# Reshaping a nanobody against a BrnT family toxin

The surface this nanobody covers on its target, a bacterial BrnT family toxin, is a set of strands rich in nonpolar side chains, bordered by a short helix and several loops. Charged and polar groups line the edges.

Toxin sequence: MKIEKVVIPAGIENKIESKHNVRVNEIRQALINEPRIRFAEKGNVKGNDVYVAFGRTFGGRYLSVFFVYKPENKTGIVISARDMTKKERKAYGKK

Starting nanobody: QVQLQESGGGLEQPGGSLRLSCATSGVTVGDLFVGWYRQAPGKQRELVATFFSPSFTDYADFVEGRFTISRDNAKNTVYLQMNGLRPEDTAVYYCHAEDLALVRGPVYNYWGQGTQVTVSS

Folding the sequences together gives this model.
Amino acid sequence: MKIEKVVIPAGIENKIESKHNVRVNEIRQALINEPRIRFAEKGNVKGNDVYVAFGRTFGGRYLSVFFVYKPENKTGIVISARDMTKKERKAYGKK
Amino acid sequence: QVQLQESGGGLEQPGGSLRLSCATSGVTVGDLFVGWYRQAPGKQRELVATFFSPSFTDYADFVEGRFTISRDNAKNTVYLQMNGLRPEDTAVYYCHAEDLALVRGPVYNYWGQGTQVTVSS
């Protein structure tokens, strides 16, 4: 999977900041800093399958970033982001 | 062009219920990231609920489990079921959508005209 463009809808940005205290630039950093990407959930509308990127901000914060991938324009559309769980951080660290 | 039309507002008693509808046209509703916002007189517009899928649905803290957002793809409609209404829920409620298809250039979000919800004291 190659992501050339990242879109964060304004409603999602507001929700992520208020509920998880995650900033847009932290989301972008997690997506470029050695992310591990996995399938998360099958969409119930074609083209809306959800993936998760496990990544680390430059400040050392470990994030799980959930996104829909649009392969026709290589775009990731962020729908949620939060801190990794303990299990996710352990898996990310194993390389 | 994408159009959003809200309906279902009205006057209700404290503890009552209302169901708001947002009919969408010009796009498949499944291609939209949708939400409900509200604005009381003299206040800033504030987020009430967002919906992408059943697993990616969120509510503002003040909702406190009283409202439910949902989407009916067959009817191309988004709903807000409002239960346990309070006087402080009095506001104009707006449907909002962002187009996830990314095909319309710089215009990615749309607003309805709003529907008034009034909860008497």

All structures and binding effects here come from computation, and none is an experimental measurement. Residues are numbered sequentially along each chain, not by an antibody scheme. Every swap is made in the nanobody and compared with the parent sequence, meaning the best design so far.

## Round 1: Glu98Lys/Leu100Val

In CDR3, Glu98 rests on the toxin's Pro9 and hydrogen-bonds to the backbone of Ala10 and Gly11, while Leu100 lies against the toxin's Ile77. The double swap is a much poorer predicted binder, with no dependable binding arrangement. Lysine may suit the start of a helix badly, since backbone NH groups are exposed there, and valine may be too short, but the two effects cannot be separated.

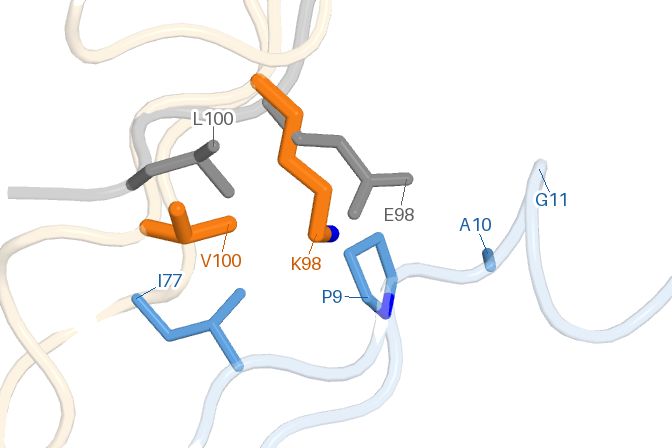
Glu98Lys/Leu100Val near the toxin's Pro9, Ala10, Gly11 and Ile77, with old side chains gray, new ones orange and target residues blue. Throughout, dashed lines are the polar contacts of just the one model drawn; a bond that most other predictions lack is treated as absent in the text.

## Round 2: Asp31Asn

Asp31, in CDR1, has no lasting contact with the toxin. Removing its charge is predicted to be neutral, and the parent sequence stays. Asn31 only grazes the toxin's Val45 and Asn48, as fits a peripheral position. Elsewhere, the Leu100 backbone gains a hydrogen bond to the toxin's Lys70.

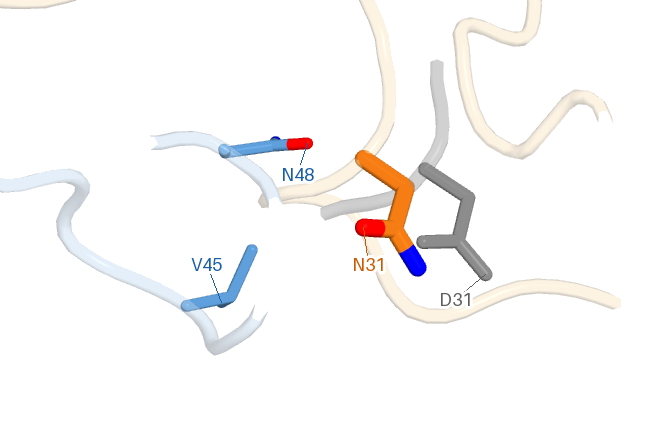
Asp31Asn beside the toxin's Val45 and Asn48.

## Round 3: Glu98Tyr

This swap replaces only Glu98, with its contact to the toxin's Pro9 and its bonds to the Ala10 and Gly11 backbone. Predicted binding is about unchanged, so it is not kept. Tyr98 gives up those bonds and lies against the toxin's Val7, Pro9 and Ile77, while the nanobody's Phe33 reaches Ile79. Nonpolar contact seems to compensate for the lost polar bonds.

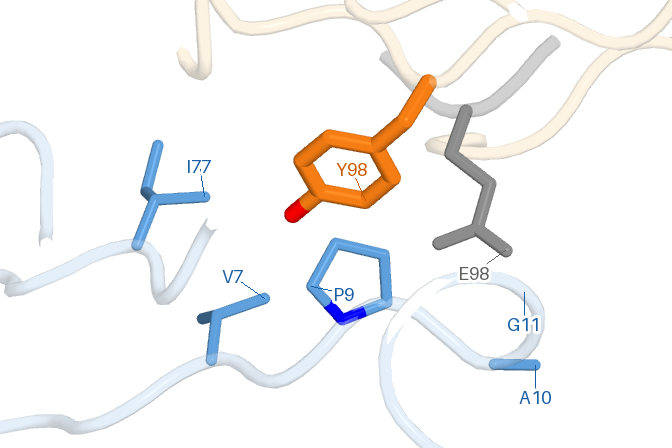
Glu98Tyr with the toxin's Val7, Pro9, Ala10, Gly11 and Ile77.

## Round 4: Pro106Lys

Pro106 sits in CDR3 without a persistent partner on the toxin. Lysine here is predicted to stabilize the complex greatly, and the variant becomes the parent sequence.

Lys106 has no persistent partner either, but other nanobody residues gain contacts. Asp31 hydrogen-bonds to the toxin's Asn48, Glu98 bonds to the backbone of Ile12, and Leu102 meets Asn73. Removing proline's backbone constraint may let the loop settle better, although the contacts do not establish a cause.

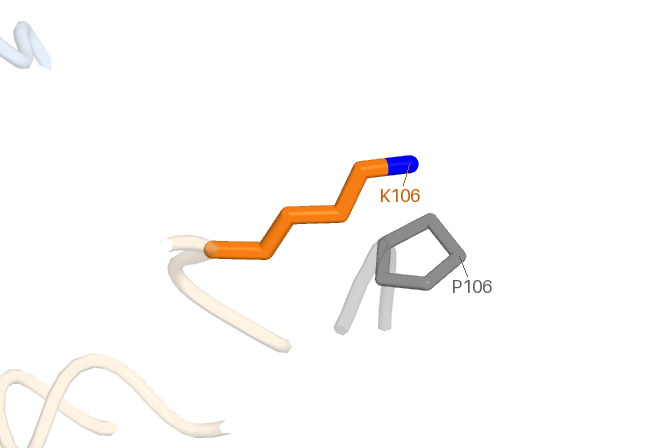
Pro106Lys, with the old binder overlaid on the new pose and no toxin residue close enough to draw.

## Round 5: Phe33Leu

Phe33, in CDR1, leans on Ile12 and Lys15 of the toxin's helix. Leucine is predicted to be tolerated, with no clear gain, and is not adopted. It keeps Ile12 and exchanges Lys15 for Pro9. The nanobody's Asp58 takes over from Asp61 in a salt bridge to the toxin's Lys19, and the Asp31 and Thr50 contacts lapse. An aromatic ring appears optional at position 33.

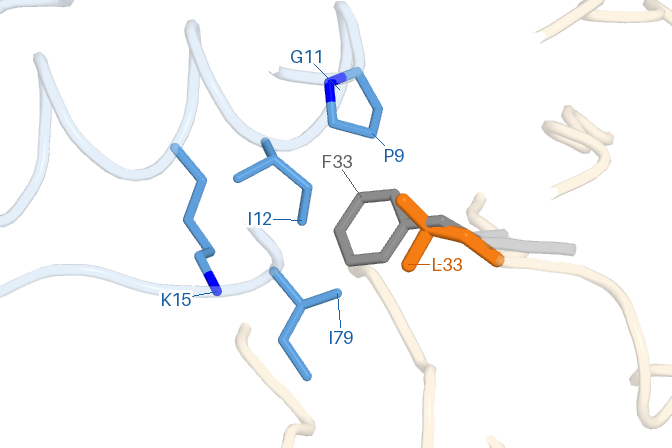
Phe33Leu among the toxin's Pro9, Gly11, Ile12, Lys15 and Ile79.

## Round 6: Phe33Arg/Ser55Thr

Phe33 again starts against the toxin's Ile12 and Lys15, and Ser55 in CDR2 hydrogen-bonds to the toxin's Glu41. The pair is computed to be unfavorable and is dropped. Thr55 preserves its bond, whereas Arg33 retains only Ile12. CDR3 gains some contact, but CDR1 loses its bonds to the toxin's Asn48. A positive charge near Lys15 is a plausible cost, though neither swap is tested alone.

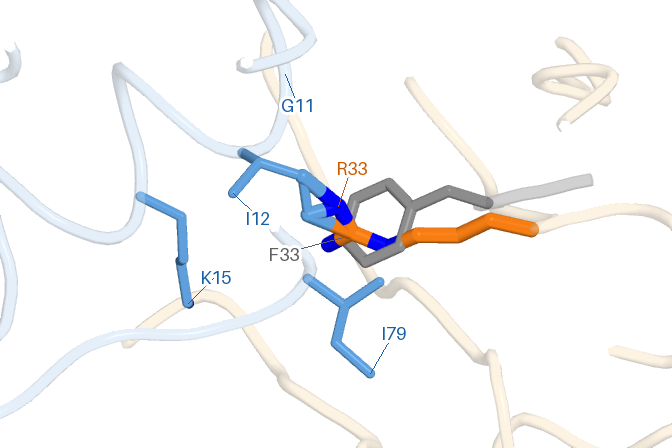
Phe33Arg near the toxin's Gly11, Ile12, Lys15 and Ile79.

## Round 7: Leu102Asn

Leu102, in CDR3, nestles among the toxin's Lys70, Asn73, Thr75 and Ile77. Asparagine is predicted to destabilize the complex. It holds none of these contacts, and the Asp31 and Glu98 bonds gained in round 4 disappear. A shorter, polar side chain probably prefers water to the nonpolar surfaces that leucine covers.

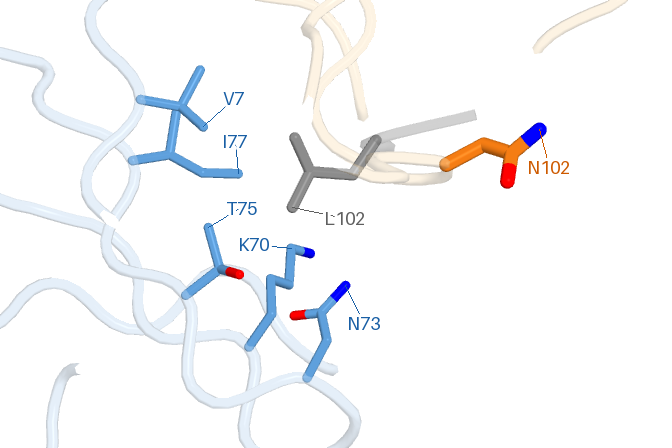
Leu102Asn with the toxin's Val7, Lys70, Asn73, Thr75 and Ile77.

## Round 8: Gly30Ala/Phe56Asn

The backbone of Gly30 in CDR1 hydrogen-bonds to the toxin's Asn48, and Phe56 in CDR2 spreads over the toxin's Glu41, Val50, Phe66, Ile79 and Ser80. This variant is a poorer predicted binder. Ala30 merely brushes Asn48, and Asn56 makes only glancing contact with Lys15 and Ile79. Uncovering the largely hydrophobic patch under Phe56 is the likelier cost, but the pairing leaves that unproven.

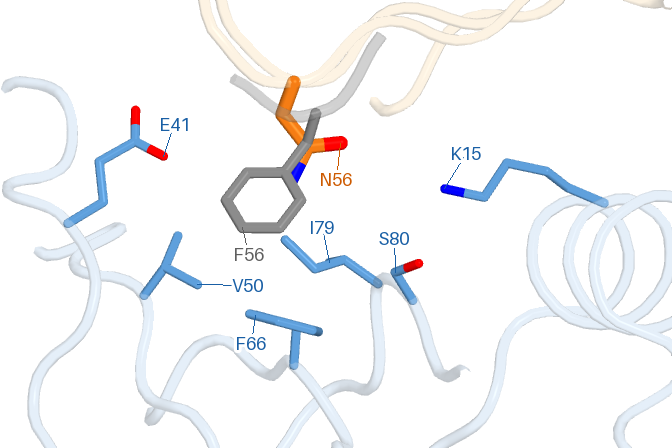
Phe56Asn over the toxin's Lys15, Glu41, Val50, Phe66, Ile79 and Ser80.

## Round 9: Phe52Ile/Phe56Ser

Phe52, also in CDR2, covers the toxin's Val50, Val68 and Ile79, next to the patch under Phe56. Replacing both rings is predicted to be severely damaging, and no reliable model of the complex emerges. Together, isoleucine and serine probably offer too little surface to cover these strands.

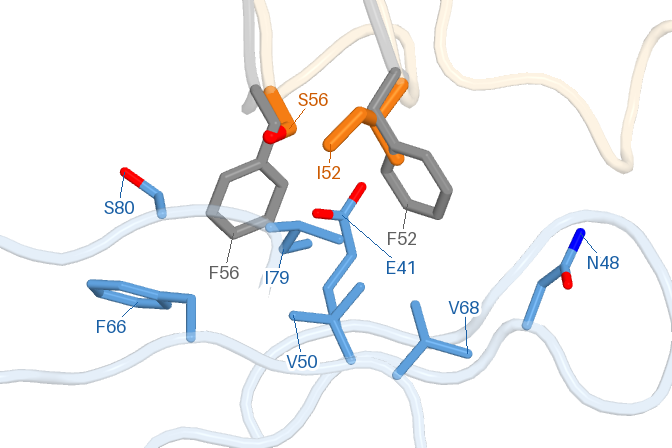
Phe52Ile/Phe56Ser with the toxin's Glu41, Asn48, Val50, Phe66, Val68, Ile79 and Ser80.

## Round 10: Gly30Trp

Gly30 touches the toxin through its backbone bond to Asn48. Tryptophan leaves predicted binding about level and is not carried forward. The ring settles on the toxin's Val45 in place of that bond. The nanobody's Leu100 gains its backbone bond to Lys70, while Phe52 slips off Val50. This edge evidently has room for bulk, which adds to the suspicion on Phe56Asn in round 8.

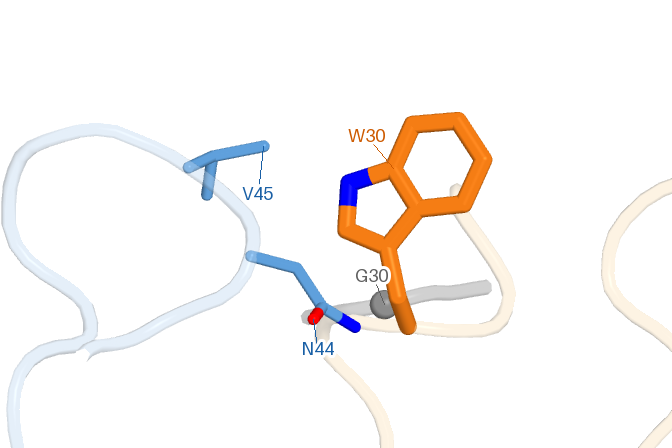
Gly30Trp beside the toxin's Asn44 and Val45.

## Round 11: Leu100Glu

Leu100 rests on the toxin's Ile77. Glutamate is computed to be highly unfavorable, leaving the nanobody without a well-defined placement. Pressing a carboxylate against a nonpolar strand probably costs more than the toxin's nearby Lys70 can repay.

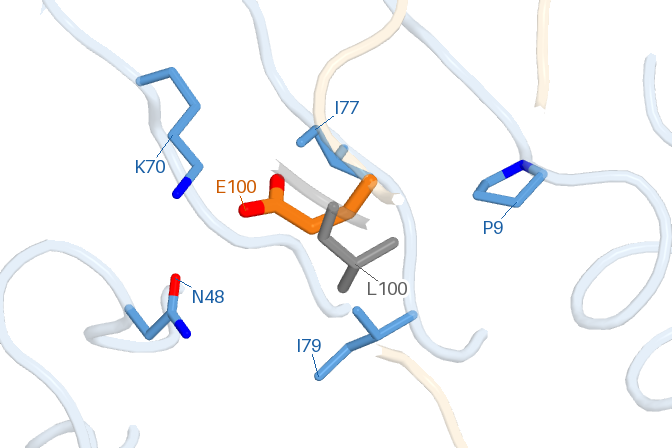
Leu100Glu, overlaid on the earlier design's pose, with the toxin's Pro9, Asn48, Lys70, Ile77 and Ile79.

## Round 12: Asp31Asn/Ala101Arg

Asp31 now hydrogen-bonds to the toxin's Asn48, while Ala101 in CDR3 has no regular contact. The combination is a better predicted binder, and both swaps join Pro106Lys in the parent sequence.

Asn31 only skims the toxin's Val45 and Asn48, Arg101 finds no regular partner, and Glu98 loses its bond to the Ile12 backbone. These contacts do not explain the gain. Asp31Asn was neutral in round 2, but on a different parent, so the credit stays with the pair.

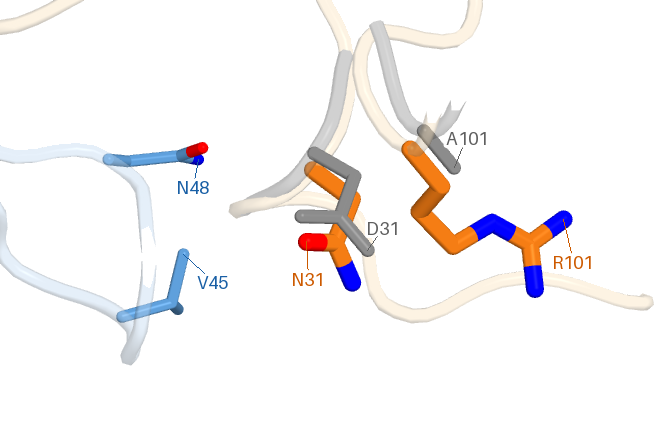
Asp31Asn/Ala101Arg, shown with the toxin's Val45 and Asn48.

## Round 13: Phe52His/Glu98Met

Phe52 covers the toxin's Val50, Val68 and Ile79, and Glu98 engages its Pro9, Ala10 and Gly11. Together the swaps are predicted to destabilize the complex. His52 keeps Ile79 and bonds to the Asn48 backbone, but leaves both valines. Met98 lies on Val7 and Pro9 without hydrogen bonds. Either loss could matter, and extra contact from the nanobody's Phe33 and Leu47 does not appear to compensate.

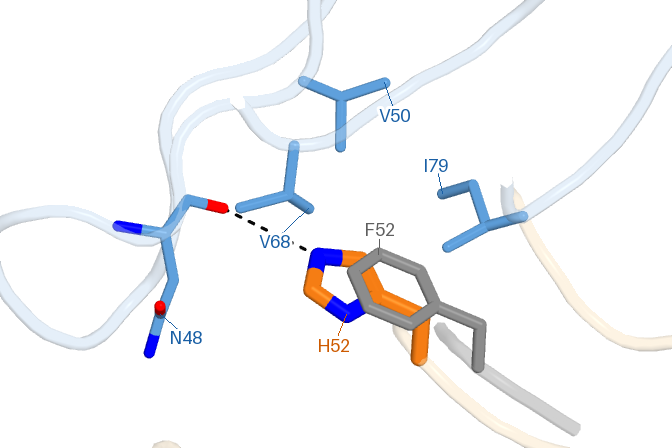
Phe52His with the toxin's Asn48, Val50, Val68 and Ile79.

## Round 14: Phe52Thr

Here Phe52 is changed alone, from its seat on the toxin's Val50, Val68 and Ile79. The result is a far poorer predicted binder. Thr52 reaches only Ile79, and the neighboring Phe56 loses the toxin's Glu41, although CDR1 gains contacts. As with isoleucine and histidine, the replacement seems unable to cover what a large nonpolar ring covers.

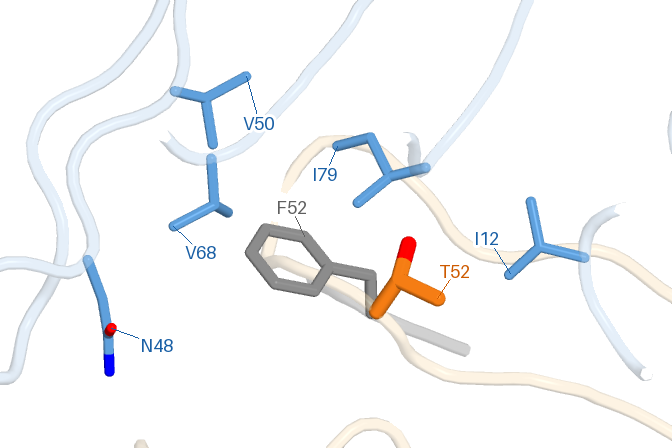
Phe52Thr among the toxin's Ile12, Asn48, Val50, Val68 and Ile79.

## Round 15: Phe56Ala/Leu102Gly

Phe56 occupies the toxin patch around Val50, Phe66 and Ile79, and Leu102 the one around Thr75 and Ile77. Trimming both is predicted to be very damaging, and the modelled complex has no trustworthy geometry. The pair removes hydrophobic bulk from CDR2 and CDR3 at once, so the share of each is unknown.

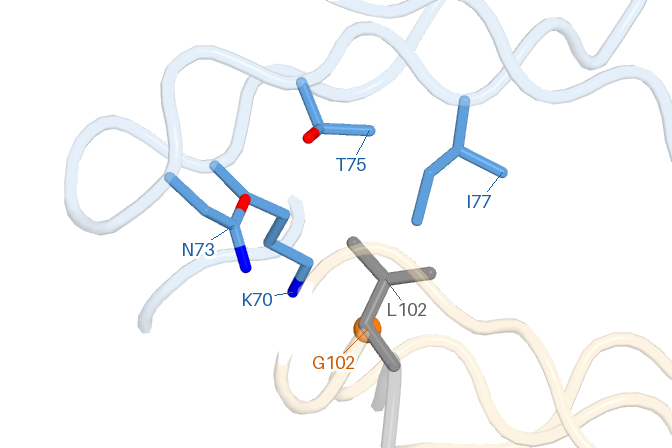
Leu102Gly with the toxin's Lys70, Asn73, Thr75 and Ile77.

## Round 16: Glu98Tyr

Glu98 still touches the toxin's Pro9 and bonds to the backbone of Ala10 and Gly11, but the parent sequence now carries Asn31, Arg101 and Lys106. In this setting tyrosine is predicted to be advantageous, and it is kept.

Tyr98 lies along the toxin's Pro9, Gly11 and Ile12 and hydrogen-bonds to the Gly11 backbone. Elsewhere, the nanobody's Asn31 bonds to Asn48, Phe33 reaches Ile79 and Val107 meets Ile77. Unlike in round 3, the tyrosine supplies both packing and a hydrogen bond, perhaps because the altered CDR3 presents it differently.

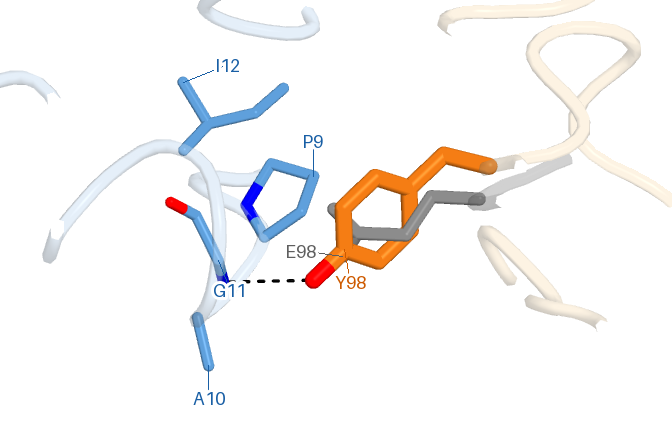
Glu98Tyr against the toxin's Pro9, Ala10, Gly11 and Ile12.

## Round 17: Asp58Gln

Asp58, in CDR2, sits against the toxin's Lys15 and forms a salt bridge with it. Glutamine is computed to be strongly unfavorable. It still touches Lys15 and hydrogen-bonds to both Lys15 and Ser80, but the nanobody's Phe56 loses Ser80 and Tyr98 no longer packs against Gly11. Neutral hydrogen bonds appear to be a poor substitute for the charge pair.

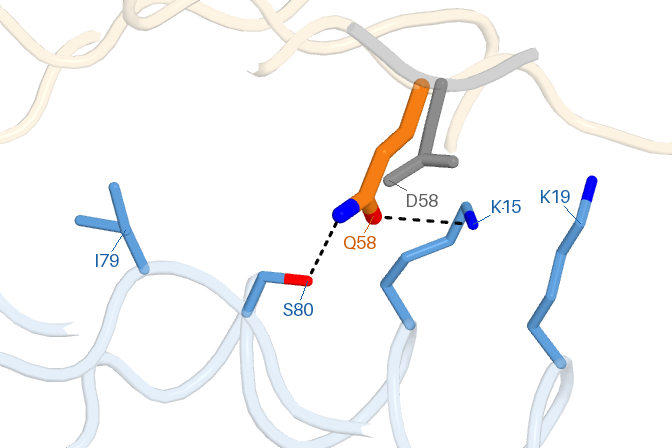
Asp58Gln near the toxin's Lys15, Lys19, Ile79 and Ser80.

## Round 18: Asp58Arg

This swap reverses the charge of Asp58, the salt-bridge partner of the toxin's Lys15. It is predicted to destabilize the complex, so aspartate stays. Arg58 shifts to the toxin's Ile16, and the nanobody's Tyr59 and Asp61 both lose their links to Lys19. A positive side chain probably fits poorly beside these lysines, though charge alone does not explain why the penalty is smaller than with glutamine.

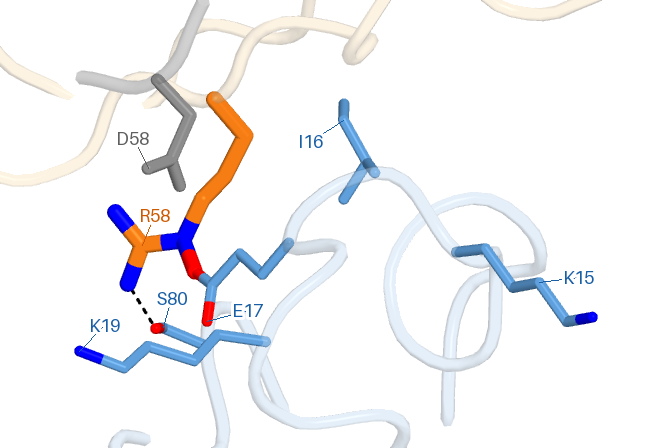
Asp58Arg with the toxin's Lys15, Ile16, Glu17, Lys19 and Ser80.

## Round 19: Leu100Pro

Leu100 contacts the toxin's Ile77 through its side chain and Lys70 through a backbone hydrogen bond. Proline makes a much poorer predicted binder, for which no convincing bound structure is found. Its ring constrains the loop and offers less reach toward Ile77. Together with the valine and glutamate variants, this suggests a need for leucine's length and nonpolar character.

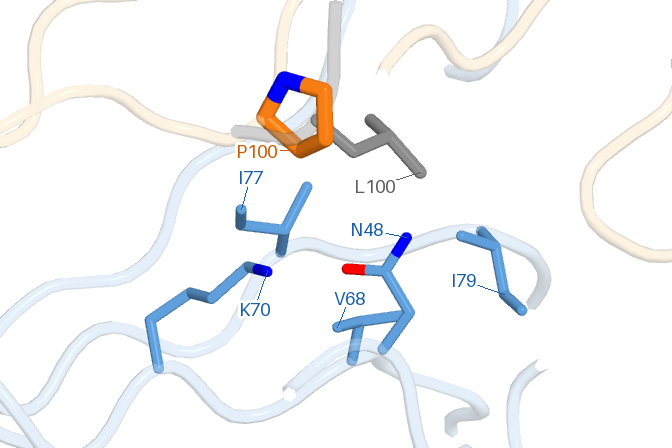
Leu100Pro with the toxin's Asn48, Val68, Lys70, Ile77 and Ile79.

## The resulting design

The best design overall comes from round 16 and carries Asp31Asn/Glu98Tyr/Ala101Arg/Pro106Lys. It is a far better predicted binder than the starting nanobody, and its interface is modelled with confidence.

Final nanobody: QVQLQESGGGLEQPGGSLRLSCATSGVTVGNLFVGWYRQAPGKQRELVATFFSPSFTDYADFVEGRFTISRDNAKNTVYLQMNGLRPEDTAVYYCHAYDLRLVRGKVYNYWGQGTQVTVSS

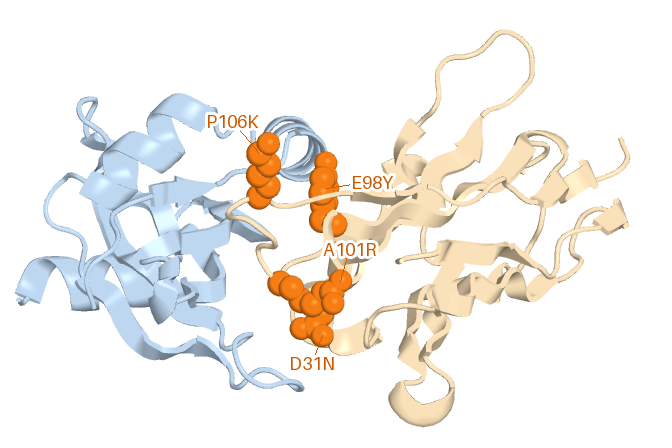
The whole final complex, with the toxin pale blue, the nanobody pale orange and side chains that differ from the start as orange spheres.

## What this toxin wants from a binder

The predictions favor broad hydrophobic cover of the toxin's strands. In CDR2, Phe52 and Phe56 cover the toxin's Val50, Phe66, Val68 and Ile79, although Phe56 is only ever changed alongside another residue. In CDR3, Leu100 and Leu102 cover the area around Ile77.

Along the toxin's helix, the models favor a negative charge at nanobody position 58, facing Lys15, with Asp61 pairing with Lys19 nearby. Position 33 accepts either nonpolar residue tried, phenylalanine or leucine. Tyrosine at 98 is favored against the toxin's Pro9, Gly11 and Ile12 once the other retained swaps are present.

Away from the core, the predictions favor lysine over proline at 106 and the Asn31/Arg101 pair, though neither basic residue holds a direct contact, and position 30 tolerates bulk. They argue against shrinking the core phenylalanines and leucines or making them polar, against proline at 100, and against removing or reversing the charge at 58.